Researcher: The target is an AtuA-like ferredoxin-fold domain-containing protein.

Target sequence: MKIRLLDIAHGRSGDKGDAANVGIIAYDDKGYQIIKNHLTEERVKRHFEGICLGKVERFELPNLRALNFMLHNTLGGGGTISLKHDAQGKTLAAALLRMELEIEE

Starting minibinder: SVLHFLNTLFKLIENSDSAVDLLDKAIADGKSADEVRKIYDDYEVQYNRIAEENGFTAAAIAKYAGDEPVKQALIMLGDIIDEAKDLLAQVQ

Here is the predicted structure of the unmutated complex.
């Protein structure tokens, strides 16, 4: 079964120096279990191939039904690629949300 | 305590996340700059109320910033606050 990440979660992202972060916040407990079990560091790293040059770290915030990903060595995440920082920040979260997950249901 | 501080962060995150949704919807619905400003101002009042009621200060942040869950919550809060500010700036 294929689902789109944007169907079960929304995202908030930003540039933190030489890294960027992408927070994914599930709409409900079921969505959180799906992202917790399926949205891995390796999948996120692959999704951002060519943009995130360093390590991807995943952190769980279960009380918020959220995951935060730190995308290391994402040089100027939004800022370097764009003359305006805000467009690139939104682009990272929106880009991740377009991922499709294959889950067993 | 670190648990109290973390719970305060969760409240601020939820408040800020809801504000971003309201601002985004108001802009998409074609609300005036004054209407969008009003939504932001109401959010800021509520944010400050939660912060003041729970002792969310620079000193408290410095005290607990080494705790990994606190660090991650602070990062998420900062992103959401920045998005709310960016949405307001779109109509200014």
């Amino acid at each position: 079964m294929k689902i789109r990440l944007l169907d079960i979660a929304h995202g908030r992202s930003g540039d933190k120096g030489d890294a960027a972060n992408v927070g994914i916040i599930a709409y409900d407990d079921k969505g959180y279990q799906i992202i917790k079990n399926h949205l891995t560091e390796e999948r996120v790293k692959r999704h951002f191939e060519g943009i995130c040059l360093g390590k991807v770290e995943r952190f769980e915030l279960p009380n918020l039904r959220a995951l935060n990903f730190m995308l290391h060595n994402t040089l100027g995440g939004g800022g370097t690629i764009s003359l305006k920082h805000d467009a690139q920040g939104k682009t990272l979260a929106a880009a991740l949300l377009r991922m499709e997950l294959e889950i067993e249901e | 305590s670190v648990l109290h501080f973390l719970n305060t962060l969760f409240k601020l995150i939820e408040n800020s996340d809801s504000a971003v949704d309201l601002l985004d919807k108001a802009i998409a619905d074609g609300k005036s700059a004054d209407e969008v400003r009003k939504i932001y101002d109401d959010y800021e009042v509520q944010y400050n109320r939660i912060a003041e009621e729970n002792g969310f200060t620079a000193a408290a942040i410095a005290k607990y910033a080494g705790d990994e869950p606190v660090k991650q919550a602070l990062i998420m809060l900062g992103d959401i606050i920045d998005e709310a500010k960016d949405l307001l700036a779109q109509v200014q």

Modeller: All structures and binding outcomes discussed here are computed rather than measured.

Researcher: What does Asp79→Thr do in the binder's helix 4?

Modeller: It is expected to enhance affinity and becomes the running best. Aspartate forms a salt bridge with target Lys16, hydrogen-bonds to Asn21 and rests against Ser13. Threonine keeps these partners, now hydrogen-bonding to Lys16, and adds packing against target Arg12. Binder Ile75 also gains contact with target Lys16 and Met70. The closer fit may outweigh the lost charge pairing.

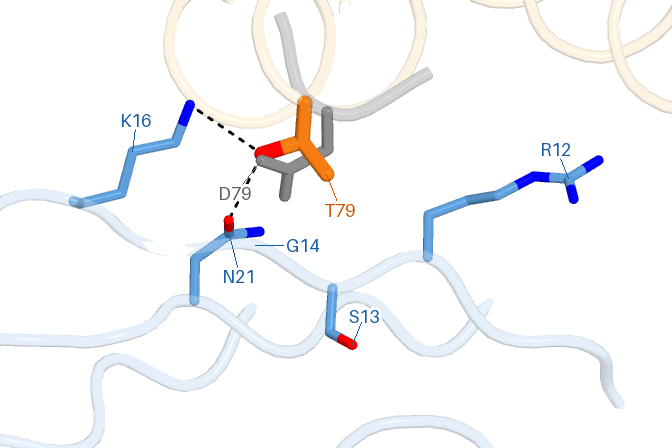
Asp79→Thr, with the old side chain gray, the new one orange, and target Arg12, Ser13, Gly14, Lys16 and Asn21 blue. The close-ups each come from a single predicted structure, whose polar contacts are dashed; only those that persist from model to model count as bonds in the text.

Researcher: And Ala28→Asp in helix 1?

Modeller: Predicted affinity is about the same, so alanine stays. Neither side chain makes lasting contact with the target.

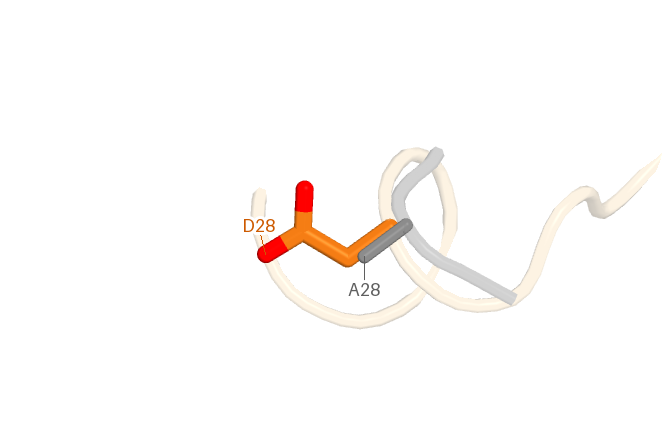
Ala28→Asp, with no target residue near enough to draw.

Researcher: What about Asp21→Ser, also in helix 1?

Modeller: The mutation is computed to be neutral and is not kept. A salt bridge to target Arg12 becomes a hydrogen bond, which seems an adequate substitute, although binder Ile75 loses touch with target Lys16.

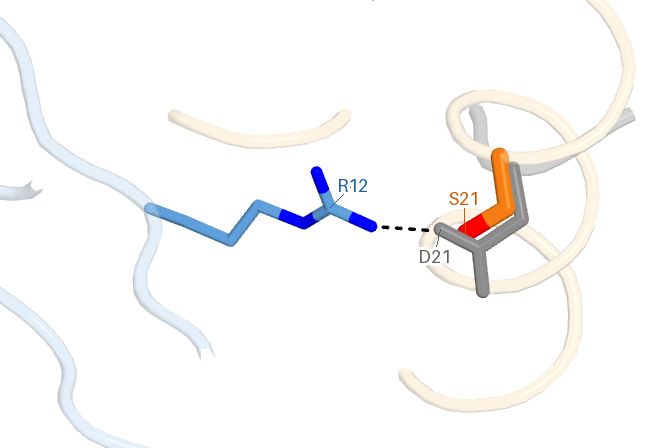
Asp21→Ser beside target Arg12.

Researcher: How does Thr79→Asn fare?

Modeller: It underperforms badly in silico, and threonine stays. Asparagine still meets target Ser13 and hydrogen-bonds to Asn21, but gives up the Lys16 bond and the Arg12 packing. Binder Ile75 also leaves target Met70. Polarity alone is apparently insufficient here.

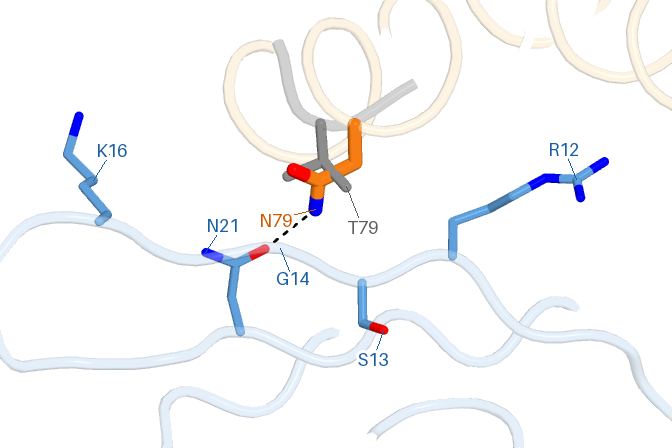
Thr79→Asn among target Arg12, Ser13, Lys16 and Asn21.

Researcher: What happens with Ser18→Ala in helix 1?

Modeller: The calculation has no real preference, so the running best stands. Neither residue steadily engages the target, so removing the hydroxyl breaks no bond across the interface.

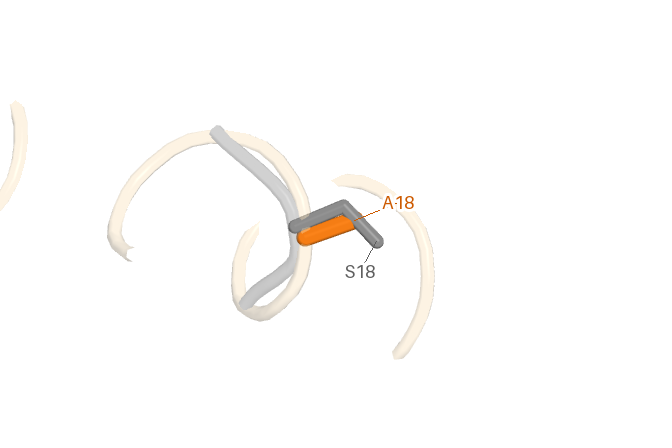
Ser18→Ala, with no target residue within drawing range.

Researcher: And Asp21→Asn?

Modeller: It performs about equally in silico, and aspartate remains. Like serine, asparagine replaces the salt bridge to target Arg12 with a hydrogen bond, suggesting that the charge is dispensable here.

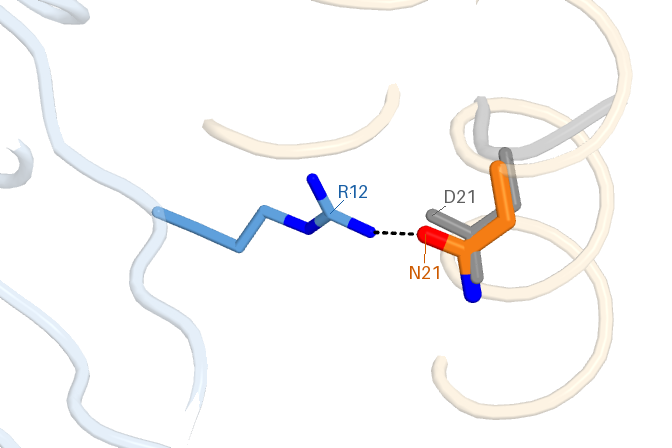
Asp21→Asn next to target Arg12.

Researcher: What does Phe10→Gln do in helix 1?

Modeller: It is expected to reduce affinity and is dropped. The phenyl ring lies against target Asn63 and Leu64, in a helical stretch. Glutamine keeps the Leu64 contact and hydrogen-bonds to the Asn63 backbone, while binder Glu14 loses its packing on Leu64. Binder Asp24 and Glu83 gain salt bridges to target Lys90, yet the polar gains apparently cannot replace the ring's broad nonpolar surface.

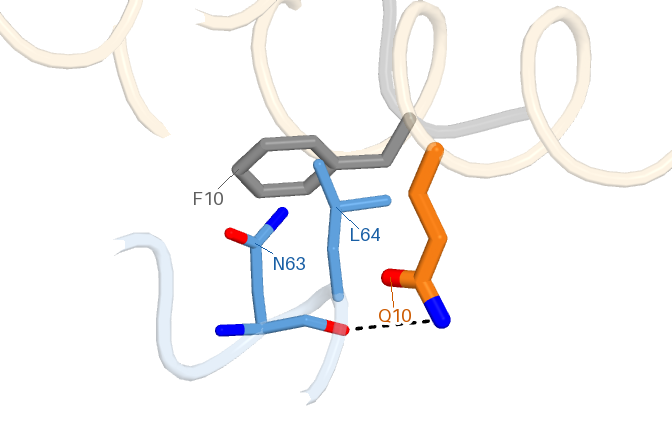
Phe10→Gln with target Asn63 and Leu64.

Researcher: And Glu14→Arg, a turn along that helix?

Modeller: This variant is favored by the calculation and becomes the running best, with Thr79 retained. Both side chains lean on target Leu64, but arginine also hydrogen-bonds to the Asn63 backbone. Either that bond or the change in charge could be responsible.

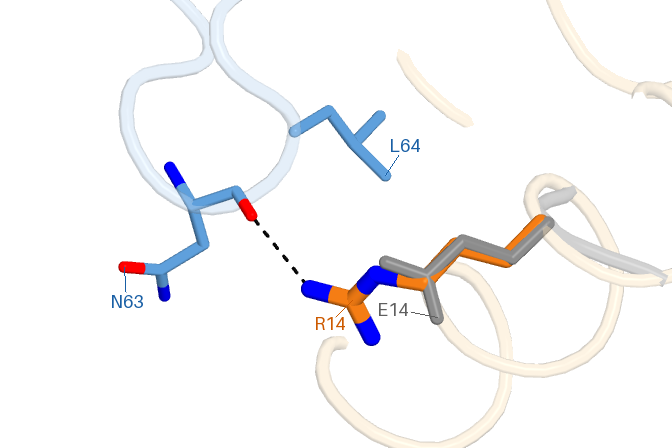
Glu14→Arg near target Asn63 and Leu64.

Researcher: How about Asp24→Glu in helix 1?

Modeller: Little change in affinity is expected, so aspartate stays. It already pairs with target Lys90, and the longer glutamate bridges to Arg12 as well. That arginine has other acidic partners on the binder, so another may add little.

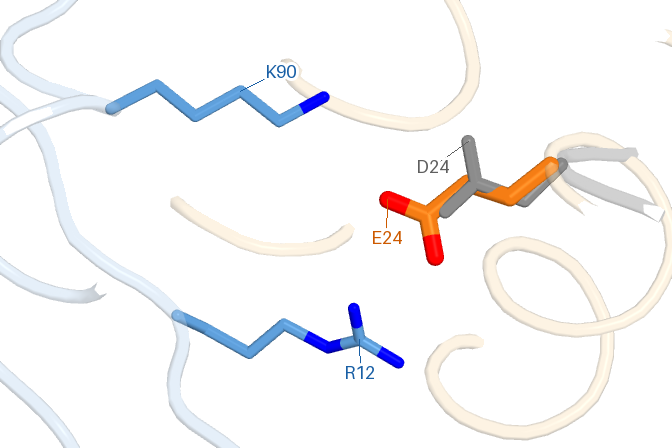
Asp24→Glu with target Arg12 and Lys90.

Researcher: What does Asp21→Ser do now that the binder carries Arg14?

Modeller: Again it is computed to be neutral and is left out. As before, a hydrogen bond to target Arg12 stands in for the salt bridge.

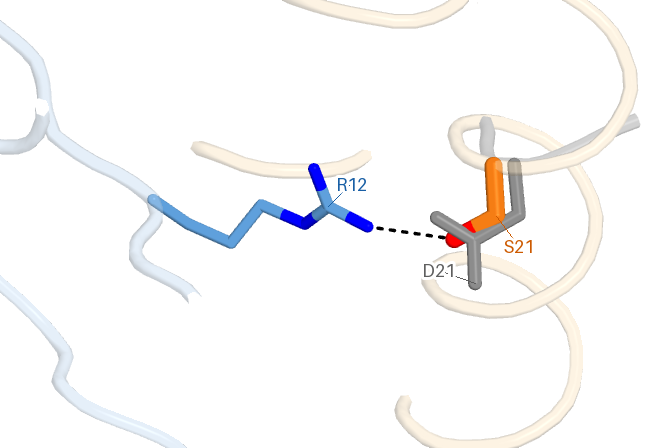
Asp21→Ser alongside target Arg12.

Researcher: And Arg14→Leu?

Modeller: It roughly ties in silico, so arginine is kept. Leucine packs against target Leu64 but cannot make the side-chain bond to the Asn63 backbone, and binder Met76 shifts from target Leu61 to Leu64. The bond therefore looks optional. Since leucine matches arginine, the earlier gain may owe more to removing glutamate.

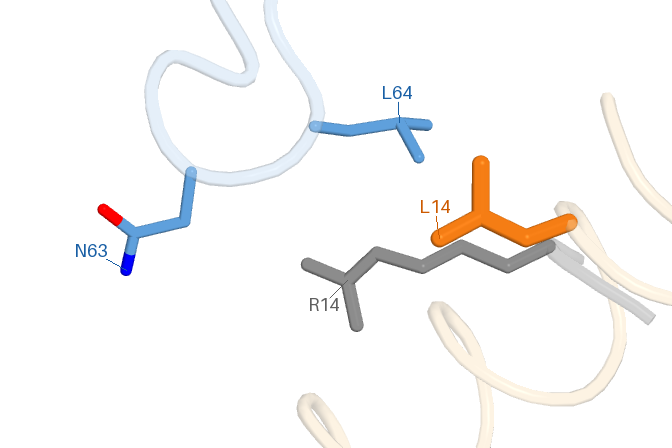
Arg14→Leu beside target Asn63 and Leu64.

Researcher: What about Thr79→Val?

Modeller: The calculation strongly disfavors it, and threonine remains. Valine has nearly the same shape, with a methyl replacing the hydroxyl. It sits against target Arg12, Ser13 and Asn21, but the hydrogen bonds to Lys16 and Asn21 vanish. Valine and asparagine both lack the polar link to Lys16, while aspartate lacks the Arg12 packing. Threonine probably benefits from supplying both.

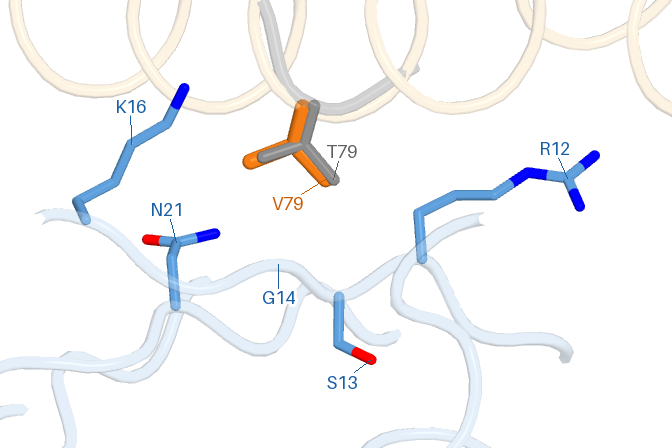
Thr79→Val among target Arg12, Ser13, Lys16 and Asn21.

Researcher: How does Phe10→Lys compare?

Modeller: It is computed to be unfavorable, so phenylalanine stays. Like glutamine, lysine touches target Leu64 and trades packing on Asn63 for a bond to its backbone. Binder Arg14 loses its contacts with both residues and sits near the like charge of target Arg65, while binder Met76 gains target Ala66. Both polar replacements thus disturb binder position 14, which may compound the loss of the ring.

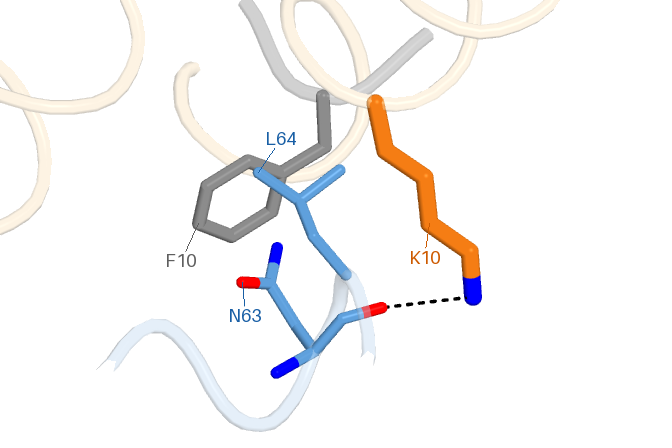
Phe10→Lys with target Asn63 and Leu64.

Researcher: And Ile13→Val in helix 1?

Modeller: This variant outperforms the running best in silico and replaces it. The smaller valine contacts target Leu64 as isoleucine does, and binder Met76 picks up target Ala66. Less bulk may let the helices settle better, though the contacts do not establish the cause.

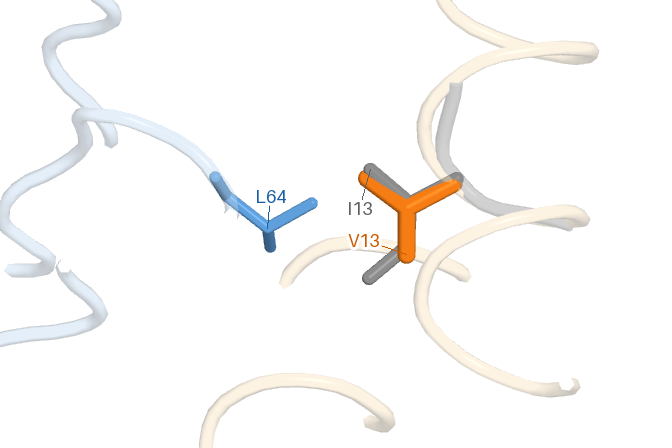
Ile13→Val next to target Leu64.

Researcher: What if Leu9→Ala, Tyr43→Trp, Pro69→Gln and Glu83→Asp come together?

Modeller: The combination is expected to enhance affinity, and all four enter the running best. Binder positions 9, in helix 1, and 43, in helix 2, have no persistent target contact before or after. In helix 4, Gln69 packs against target Leu61, which proline only grazes. The shorter Asp83 loses glutamate's salt bridge to target Arg12 and merely brushes Arg12 and Ser13. Binder Phe10 gains target Leu61, while binder Met76 moves from target Leu61 and Ala66 to Leu64. Repacking around these leucines may help, but no single mutation can take the credit.

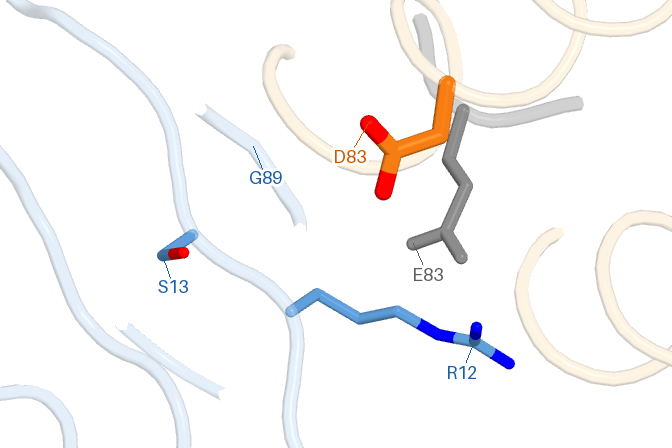
Glu83→Asp with target Arg12, Ser13 and Gly89.

Researcher: And Phe10→Asn, Gln69→Asp, Ile75→Ser and Met76→Asn together?

Modeller: That variant is computed to be highly unfavorable and is discarded. In the running best, binder Phe10 covers target Leu61, Asn63 and Leu64. From helix 4, Gln69 meets target Leu61, Ile75 meets target Lys16, Asn21 and Met70, and Met76 meets target Ile25, Leu64 and Asn68. The variant cannot be placed reliably on the target, so its contacts are unknown. Short polar side chains plausibly strip away the hydrophobic center of the interface, though their individual effects cannot be separated.

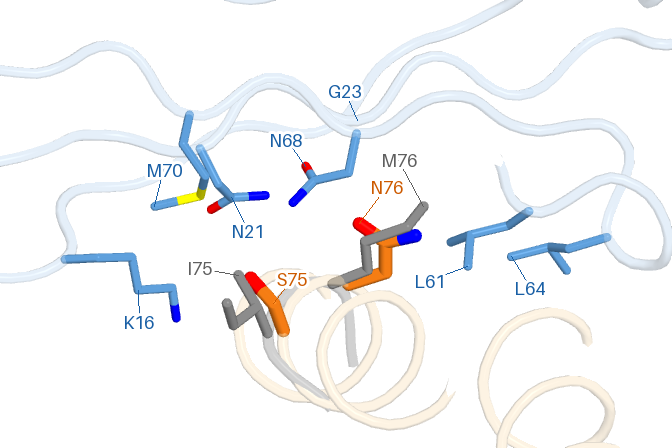
Ile75→Ser and Met76→Asn laid onto the earlier design's pose, with target residues including Lys16, Asn21, Leu61, Leu64, Asn68 and Met70.

Researcher: Which design is best overall?

Modeller: The one carrying Leu9→Ala, Ile13→Val, Glu14→Arg, Tyr43→Trp, Pro69→Gln, Asp79→Thr and Glu83→Asp. It far outperforms the starting design in silico, and its interface is predicted with confidence.

Final sequence: SVLHFLNTAFKLVRNSDSAVDLLDKAIADGKSADEVRKIYDDWEVQYNRIAEENGFTAAAIAKYAGDEQVKQALIMLGTIIDDAKDLLAQVQ

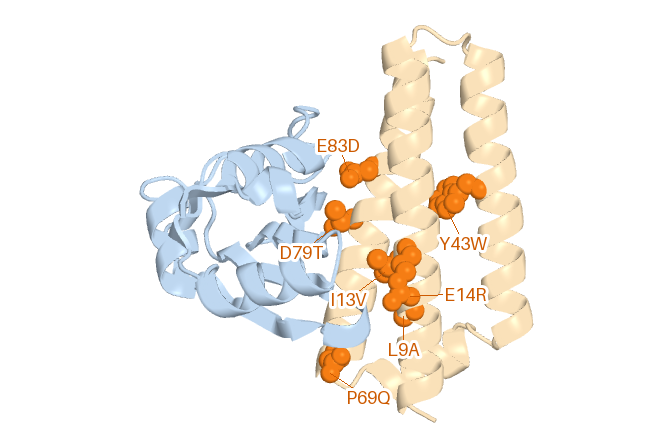
The whole final complex, with the target pale blue, the binder pale orange and side chains that differ from the start as orange spheres.

Researcher: So what does this target want from a binder?

Modeller: The predictions favor helices 1 and 4 covering the nonpolar surface formed by target Ile25, Leu61, Leu64 and Met70. On the binder, that means phenylalanine at 10, valine over isoleucine at 13, arginine or leucine over glutamate at 14, and probably hydrophobic Ile75 and Met76. At 79 they favor threonine, whose compact shape and hydroxyl seem to suit the site between target Arg12, Lys16 and Asn21.

Around this center, binder Asp17 engages target His10 and Arg12, and binder Gln72 hydrogen-bonds to target Asn68, though no variant tests either. Binder position 21 accepts aspartate, serine or asparagine, and 24 accepts either acid.

The predictions argue against glutamine or lysine at 10, losing the polar link from 79 to target Lys16, and making several packing residues short and polar at once. An added hydrogen bond or salt bridge does not by itself promise higher predicted affinity.